Client: The target is a MobA-like NTP transferase domain-containing protein from Gammaproteobacteria.

Target sequence: MRIGALLLAAGFSSRFGGVKLLAALDSGTRVFDQTFARLQAAVPETVVLTRPELSSELDATARRVEVFSEAERGMGATLAFGMQFTGGWDACMICLSDMPFIASDTYRTLAEQATSDSILLPECDGETGNPVVFGSAFFSELGKLSGDAGGKVLIRQHPDKVIKLKLQDRAILMDIDTPQDLAQLQASQT

Starting minibinder: MRLKPRHLEALRRFARRVLGIDSDEEFENLFFRARPEEVYRKGDRIVYVFERPDFRVTLSVGRDALRAGIFLKRTREYYPLIAR

Folding the sequences together gives this model.
Amino acid sequence: MRIGALLLAAGFSSRFGGVKLLAALDSGTRVFDQTFARLQAAVPETVVLTRPELSSELDATARRVEVFSEAERGMGATLAFGMQFTGGWDACMICLSDMPFIASDTYRTLAEQATSDSILLPECDGETGNPVVFGSAFFSELGKLSGDAGGKVLIRQHPDKVIKLKLQDRAILMDIDTPQDLAQLQASQT
Amino acid sequence: MRLKPRHLEALRRFARRVLGIDSDEEFENLFFRARPEEVYRKGDRIVYVFERPDFRVTLSVGRDALRAGIFLKRTREYYPLIAR
């Protein structure tokens, strides 16, 4: 099984009051960098998808960054653009760059349980979270996404292909939308 | 198959929580008296697969951590365990 990750880093932070991916955690590490480091430790084949305005801020040694010039078209368009980079993968993990508290072991467990013909949906306390893993059987459909529609469309269309991965890591439910979210999530991590 | 005492206890709790296995006899029958459907090496780990009509258990045994998983076939739910 060859597993890769697409890390979605092309969003617009309208409610954060700045670029949330560049915001610093209490440790001094940026939100994006902690998310990427924990993901890459588990999934070495990680491709960052970003917009032109963020490219220089997210570029780094040993980091594959691909720039989507039409990111304003929404998350579905960015994901569809990213599907051109999945050649040879048996599954693709769709990751959000504003989730710095997901443990590397969580990403690793998702990668280990991926199959080419299923959709692996993480769940904690009865709630579905991120990241979601799509087997290569779904790559063509992912490449046809548009607008703001993410992978949820495929989950709804293929309920018999979904496997619920029961996790204890509540961070799979915790994306950052506001500075208050960031402060609260950091307080819960100590 | 040989497990560290702490990994054995973690596996007992895991089997109780996910499969409802409450007795030592049932636990021993599943993991130690039954033959696994598959046994193979993956790197420095030995993987044991226990197949049943309604679930599958996978144990990955190495020198550091016990990794386990239970797949419930009817509900399509997968429960992982990592015991350090």

Consultant: All structures and outcomes here are computed, and none has been checked by experiment.

Client: What happens with F71M and E77Y in the binder?

Consultant: The modelled interaction gets much weaker, with no reliable pose left. In the starting design, the binder's Phe71, on strand 4, rests against the target's Ile163. Glu77, on strand 5, lies along the target's Lys164 and Lys166 and forms a salt bridge with the latter. Tyrosine cannot keep that charge pair, a plausible cost, though methionine may share the blame.

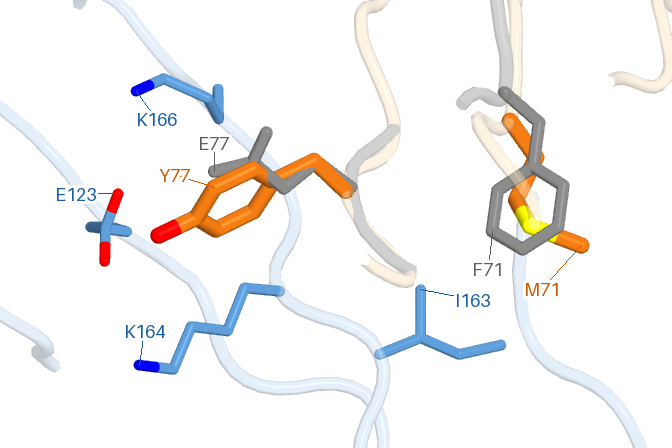
E77Y and F71M near the target's Glu123, Ile163, Lys164 and Lys166, with old side chains gray, new ones orange and target residues blue. Throughout, dashed lines are the polar contacts of just the one model drawn; the text goes by what most predictions agree on, which may be fewer bonds.

Client: How about E77L with R84E?

Consultant: This pair is predicted to be very harmful, and the binder's placement becomes uncertain. Leucine gives up the salt bridge to the target's Lys166. Arg84, at the binder's tail, pairs with the target's Asp105, so a glutamate there could turn attraction into repulsion.

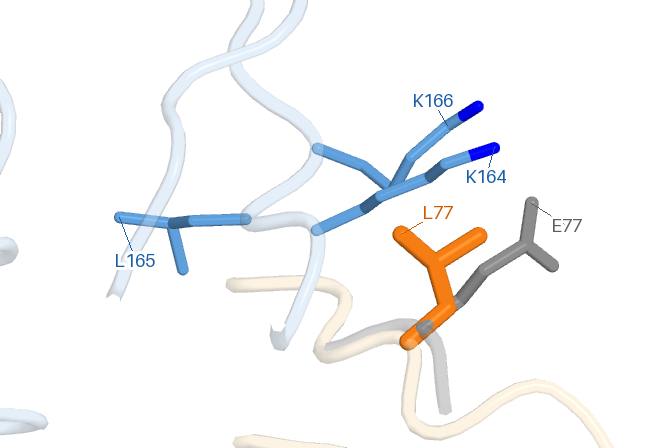
E77L laid onto the earlier pose, beside the target's Lys164, Leu165 and Lys166.

Client: And I82M with R84Y?

Consultant: The modelled interaction stays about the same. Ile82, on strand 5, leans on the target's Asp105, whereas methionine makes no lasting contact. Tyr84 only grazes Asp105, replacing the salt bridge. Both original contacts therefore look dispensable, but the starting design remains the current lead.

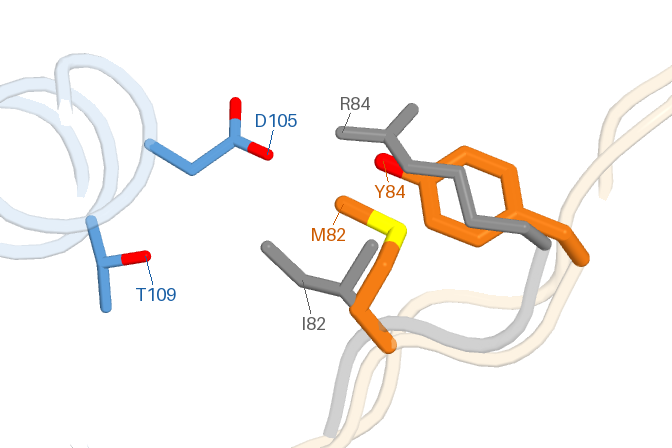
R84Y and I82M with the target's Asp105 and Thr109.

Client: What do R76L and Y78P do?

Consultant: They greatly weaken the modelled interaction, leaving no trustworthy pose. Both sit on strand 5, which pairs with a target strand through backbone hydrogen bonds: Arg76 with the target's Lys164, and Tyr78 with its Lys164 and Lys166. Proline lacks an amide hydrogen and probably disrupts this pairing. Leucine also cannot reproduce the arginine's hydrogen bonds to the backbone of the target's Asp160 and Val162.

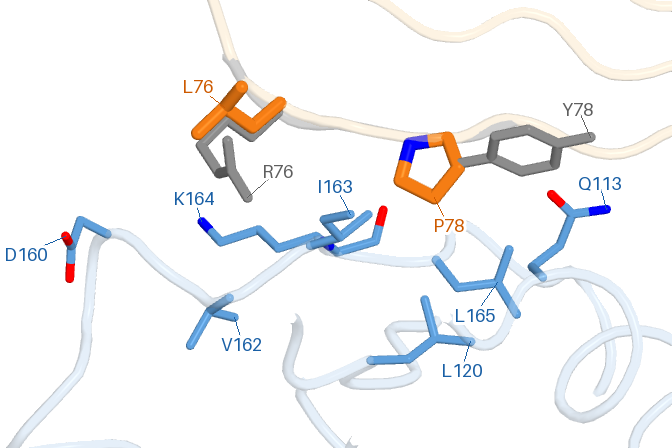
Y78P and R76L laid onto the earlier pose, with target residues including Gln113, Asp160, Val162 and Lys164.

Client: Suppose the mutant carries F71S and R84F.

Consultant: That is predicted to be harmful, and its pose is unreliable. Small, polar serine would cover the target's Ile163 poorly, and phenylalanine cannot form a salt bridge with its Asp105. Since an aromatic residue at binder position 84 is tolerated in the I82M and R84Y mutant, I suspect the serine more.

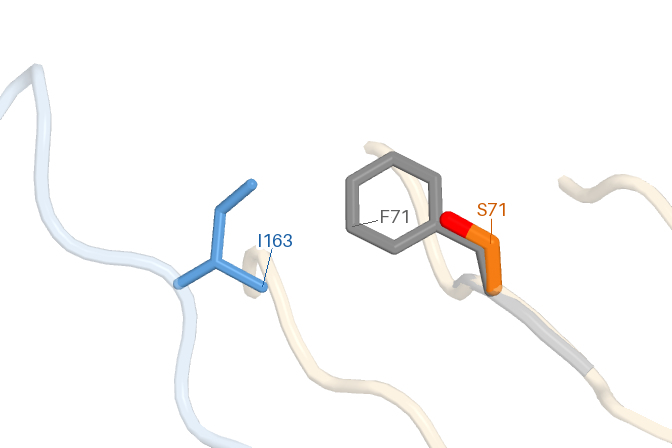
F71S beside the target's Ile163.

Client: What about E77P and Y78A?

Consultant: The modelled interaction weakens sharply, and no convincing pose emerges. Proline removes the salt bridge to the target's Lys166 and may distort the pairing strand. Alanine offers little to replace Tyr78's packing against the target's Gln113 and Leu165. Either could matter.

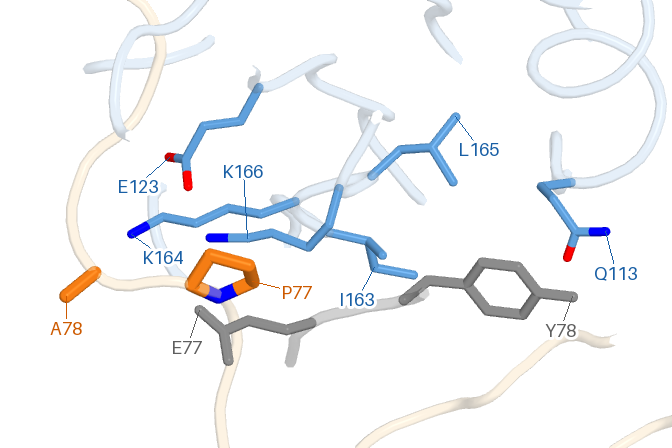
Y78A and E77P laid onto the earlier pose, near the target's Gln113, Lys164, Leu165 and Lys166.

Client: How does A34S with E37R fare?

Consultant: It is predicted to be harmless, with no real gain, so neither swap is kept. Binder position 34, in a loop, and position 37, on strand 1, make no persistent target contact before or after, which may be why even a charge reversal passes unnoticed.

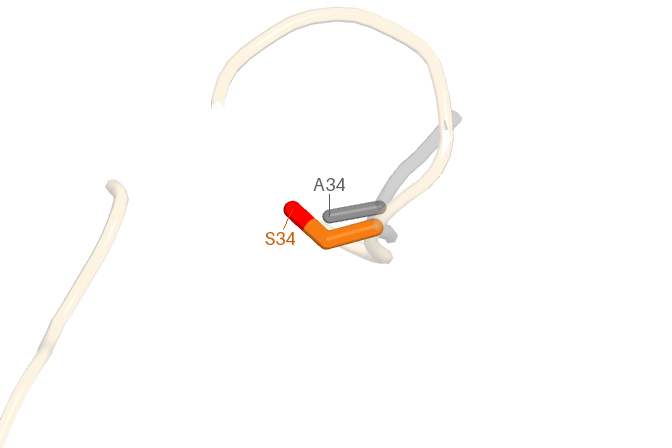
A34S, with no target residue close enough to be drawn.

Client: And F14H with A65E?

Consultant: The modelled interaction gets stronger, and this mutant becomes the current lead. Neither position 14, on the binder's first helix, nor position 65, in a loop, touches the target consistently with either side chain. The binder's Arg84 now lies near the target's Arg108, but neighbouring positive charges are hardly an advantage. The contacts do not explain the gain.

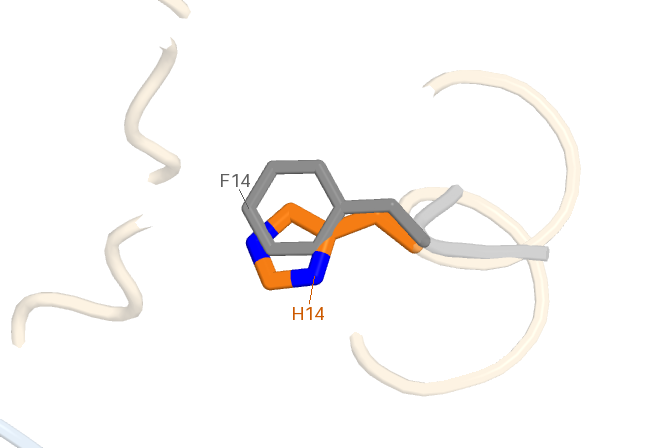
F14H, with no target residue near enough to be shown.

Client: Building on that, what do R76I and Y79R give?

Consultant: A much weaker modelled interaction than the current lead's, without a dependable pose. Isoleucine cannot supply Arg76's side-chain hydrogen bonds to the backbone of the target's Asp160 and Val162. Tyr79, also on strand 5, lies against the target's Lys166, where an arginine might be repelled.

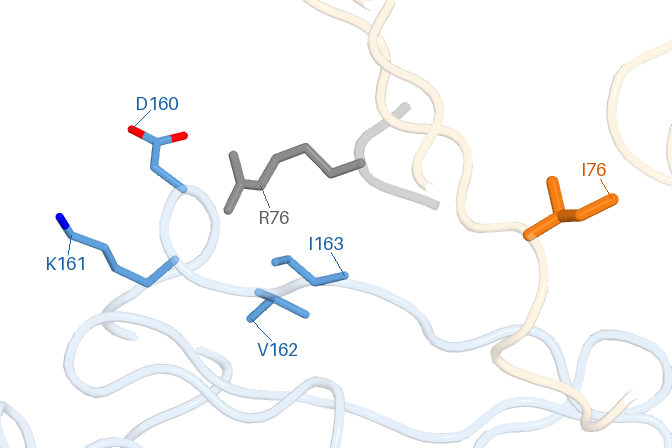
R76I laid onto the earlier pose, beside the target's Asp160, Lys161, Val162 and Ile163.

Client: What about R67Y with Y79E?

Consultant: Those swaps are predicted to be very harmful, and the pose is again uncertain. In the current lead, Arg67 on strand 4 faces a target helix, forming salt bridges with Asp105 and Glu112, hydrogen bonding to Thr109 and lying against Arg108 and Glu112. Tyrosine cannot form those salt bridges. Glu79 might suit the charge of the target's Lys166, but it gives up the ring that rests there.

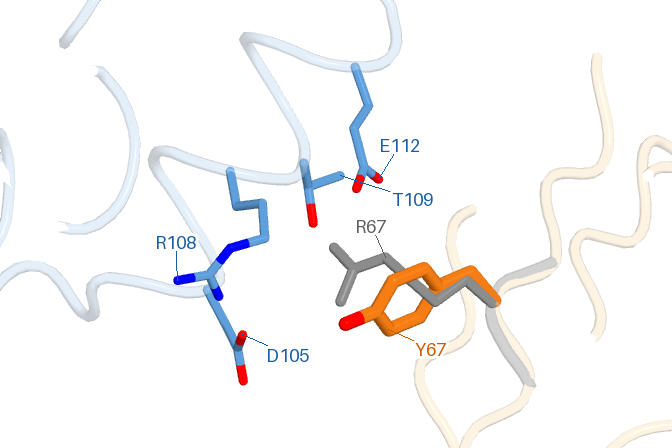
R67Y laid onto the earlier pose, facing the target's Asp105, Arg108, Thr109 and Glu112.

Client: And if R67Y comes with G62D?

Consultant: The modelled interaction gets far weaker. Tyr67 merely brushes the target's Glu112 in place of the arginine's network, and the binder's Ile82 leaves Asp105. A new salt bridge from the binder's Arg45 to Glu112 does not compensate. Loop position 62 stays clear of the target, though losing glycine could strain the loop. Both Tyr67 mutants do badly, suggesting the ring fits poorly here.

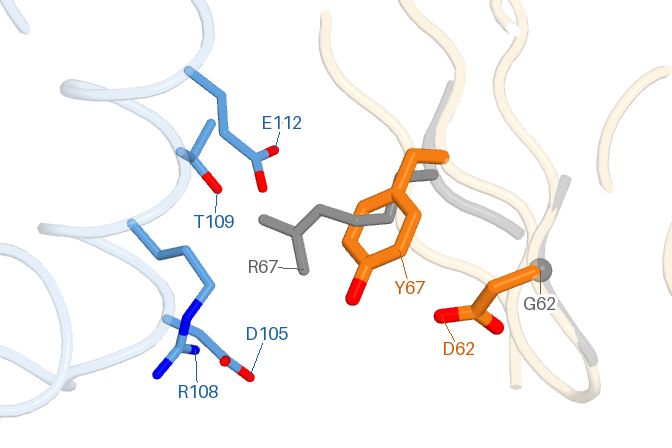
R67Y and G62D with the target's Asp105, Arg108, Thr109 and Glu112.

Client: How do E77R and Y78D turn out?

Consultant: They are predicted to be severely harmful, with no credible pose. Arginine would put a positive charge beside the target's Lys166, where Glu77 forms a salt bridge. Aspartate is a poor strand former and an unlikely partner for the target's hydrophobic Leu165.

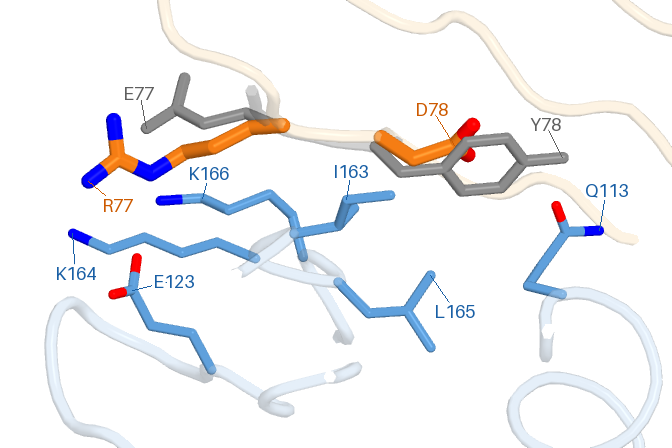
Y78D and E77R laid onto the earlier pose, near the target's Gln113, Glu123, Leu165 and Lys166.

Client: What happens with N29D and P80Y?

Consultant: The modelled interaction drops off steeply, and the binder has no well-defined placement. Asn29, on its second helix, has no regular target contact, while Pro80, on strand 5, nestles against the target's Thr109 and Leu165. Tyrosine may be too large for that spot, although an effect of Asp29 cannot be excluded.

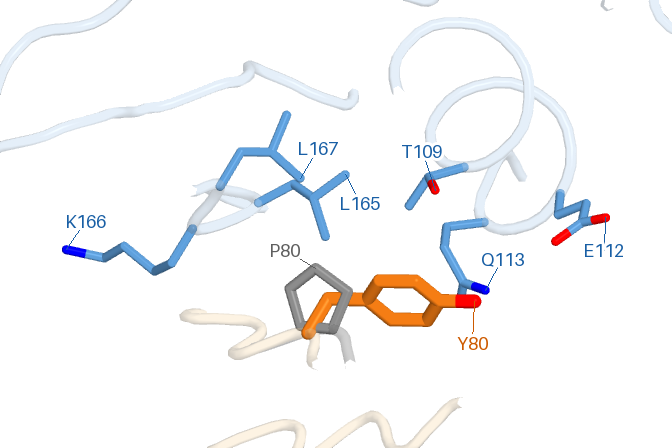
P80Y among target residues including Thr109, Gln113, Leu165 and Lys166.

Client: And R67I with Y78V?

Consultant: This pair is predicted to be very helpful, and the mutant becomes the current lead. Ile67 gives up the arginine's polar contacts and simply rests against the target's Glu112, removing a positive charge from beside its Arg108. New salt bridges join the binder's Lys42 to Glu112 and its Glu65, carried over from earlier, to Arg108. Val78 loses the hydrogen bond to the target's Gln113 but still packs against Gln113 and Leu165 and keeps the backbone pairing.

Both new residues are beta-branched and favor strands, which may steady the binding surface, though neither can be credited alone. Apparently neither Arg67's charge nor Tyr78's ring is essential.

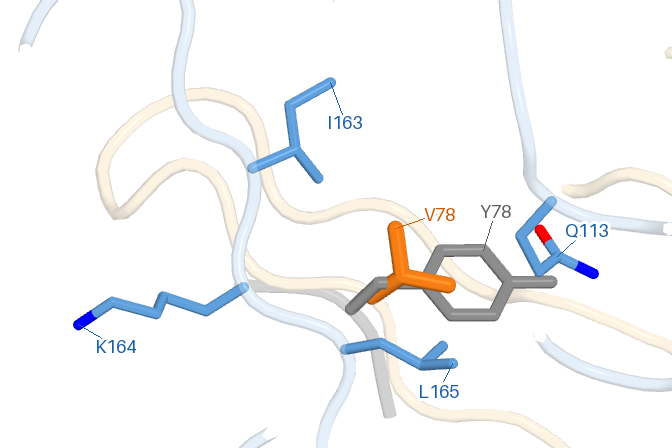
Y78V beside the target's Gln113, Ile163, Lys164 and Leu165.

Client: What about S60G and F71L?

Consultant: The modelled interaction is essentially unchanged, so the current lead stays. Glycine removes a glancing contact between Ser60, on strand 3, and the target's Glu112. Leu71 only skims the target's Ile163, so close aromatic packing there seems optional in this background.

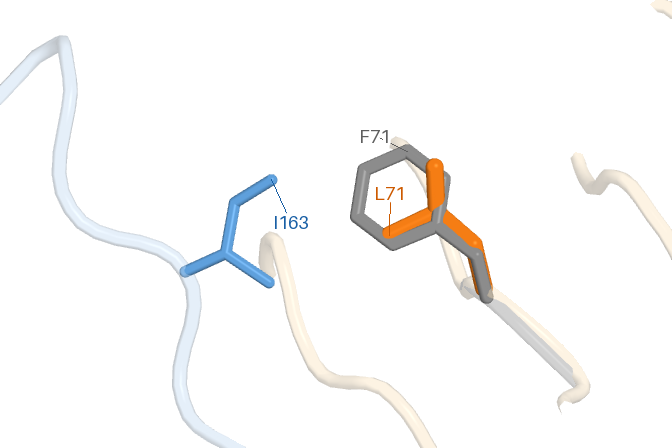
F71L next to the target's Ile163.

Client: Which design comes out best overall?

Consultant: The one carrying F14H, A65E, R67I and Y78V. Its interface is confidently modelled, and its predicted binding is far stronger than the starting design's.

Final sequence: MRLKPRHLEALRRHARRVLGIDSDEEFENLFFRARPEEVYRKGDRIVYVFERPDFRVTLSVGRDELIAGIFLKRTREVYPLIAR

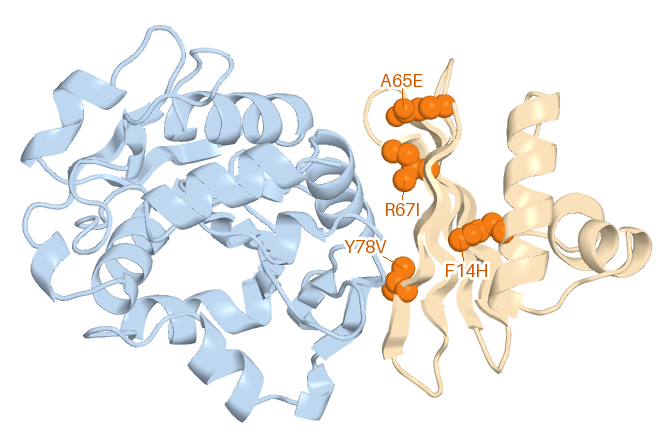
The final complex, with the target pale blue, the binder pale orange and side chains that differ from the start as orange spheres.

Client: So what does this target want from a binder?

Consultant: The predictions favor a strand, binder residues 76 to 80, paired with the target's backbone at Lys164 and Lys166. Along it, they favor Arg76 reaching the backbone of Asp160 and Val162, acidic Glu77 and aromatic Tyr79 against Lys166, valine at 78 against Gln113 and Leu165, and compact Pro80 against Thr109 and Leu165.

Facing the target's helix, they favor isoleucine at binder position 67, with Lys42 and Glu65 complementing the target's Glu112 and Arg108. Position 71 accepts phenylalanine or leucine near the target's Ile163, and the contacts from 82 and 84 seem less important.

The predictions disfavor proline at 77 or 78, alanine or aspartate at 78, tyrosine at 67 or 80, serine at 71, and giving up Arg76, Glu77 or Tyr79. Because swaps always come in pairs, each of these preferences remains an inference.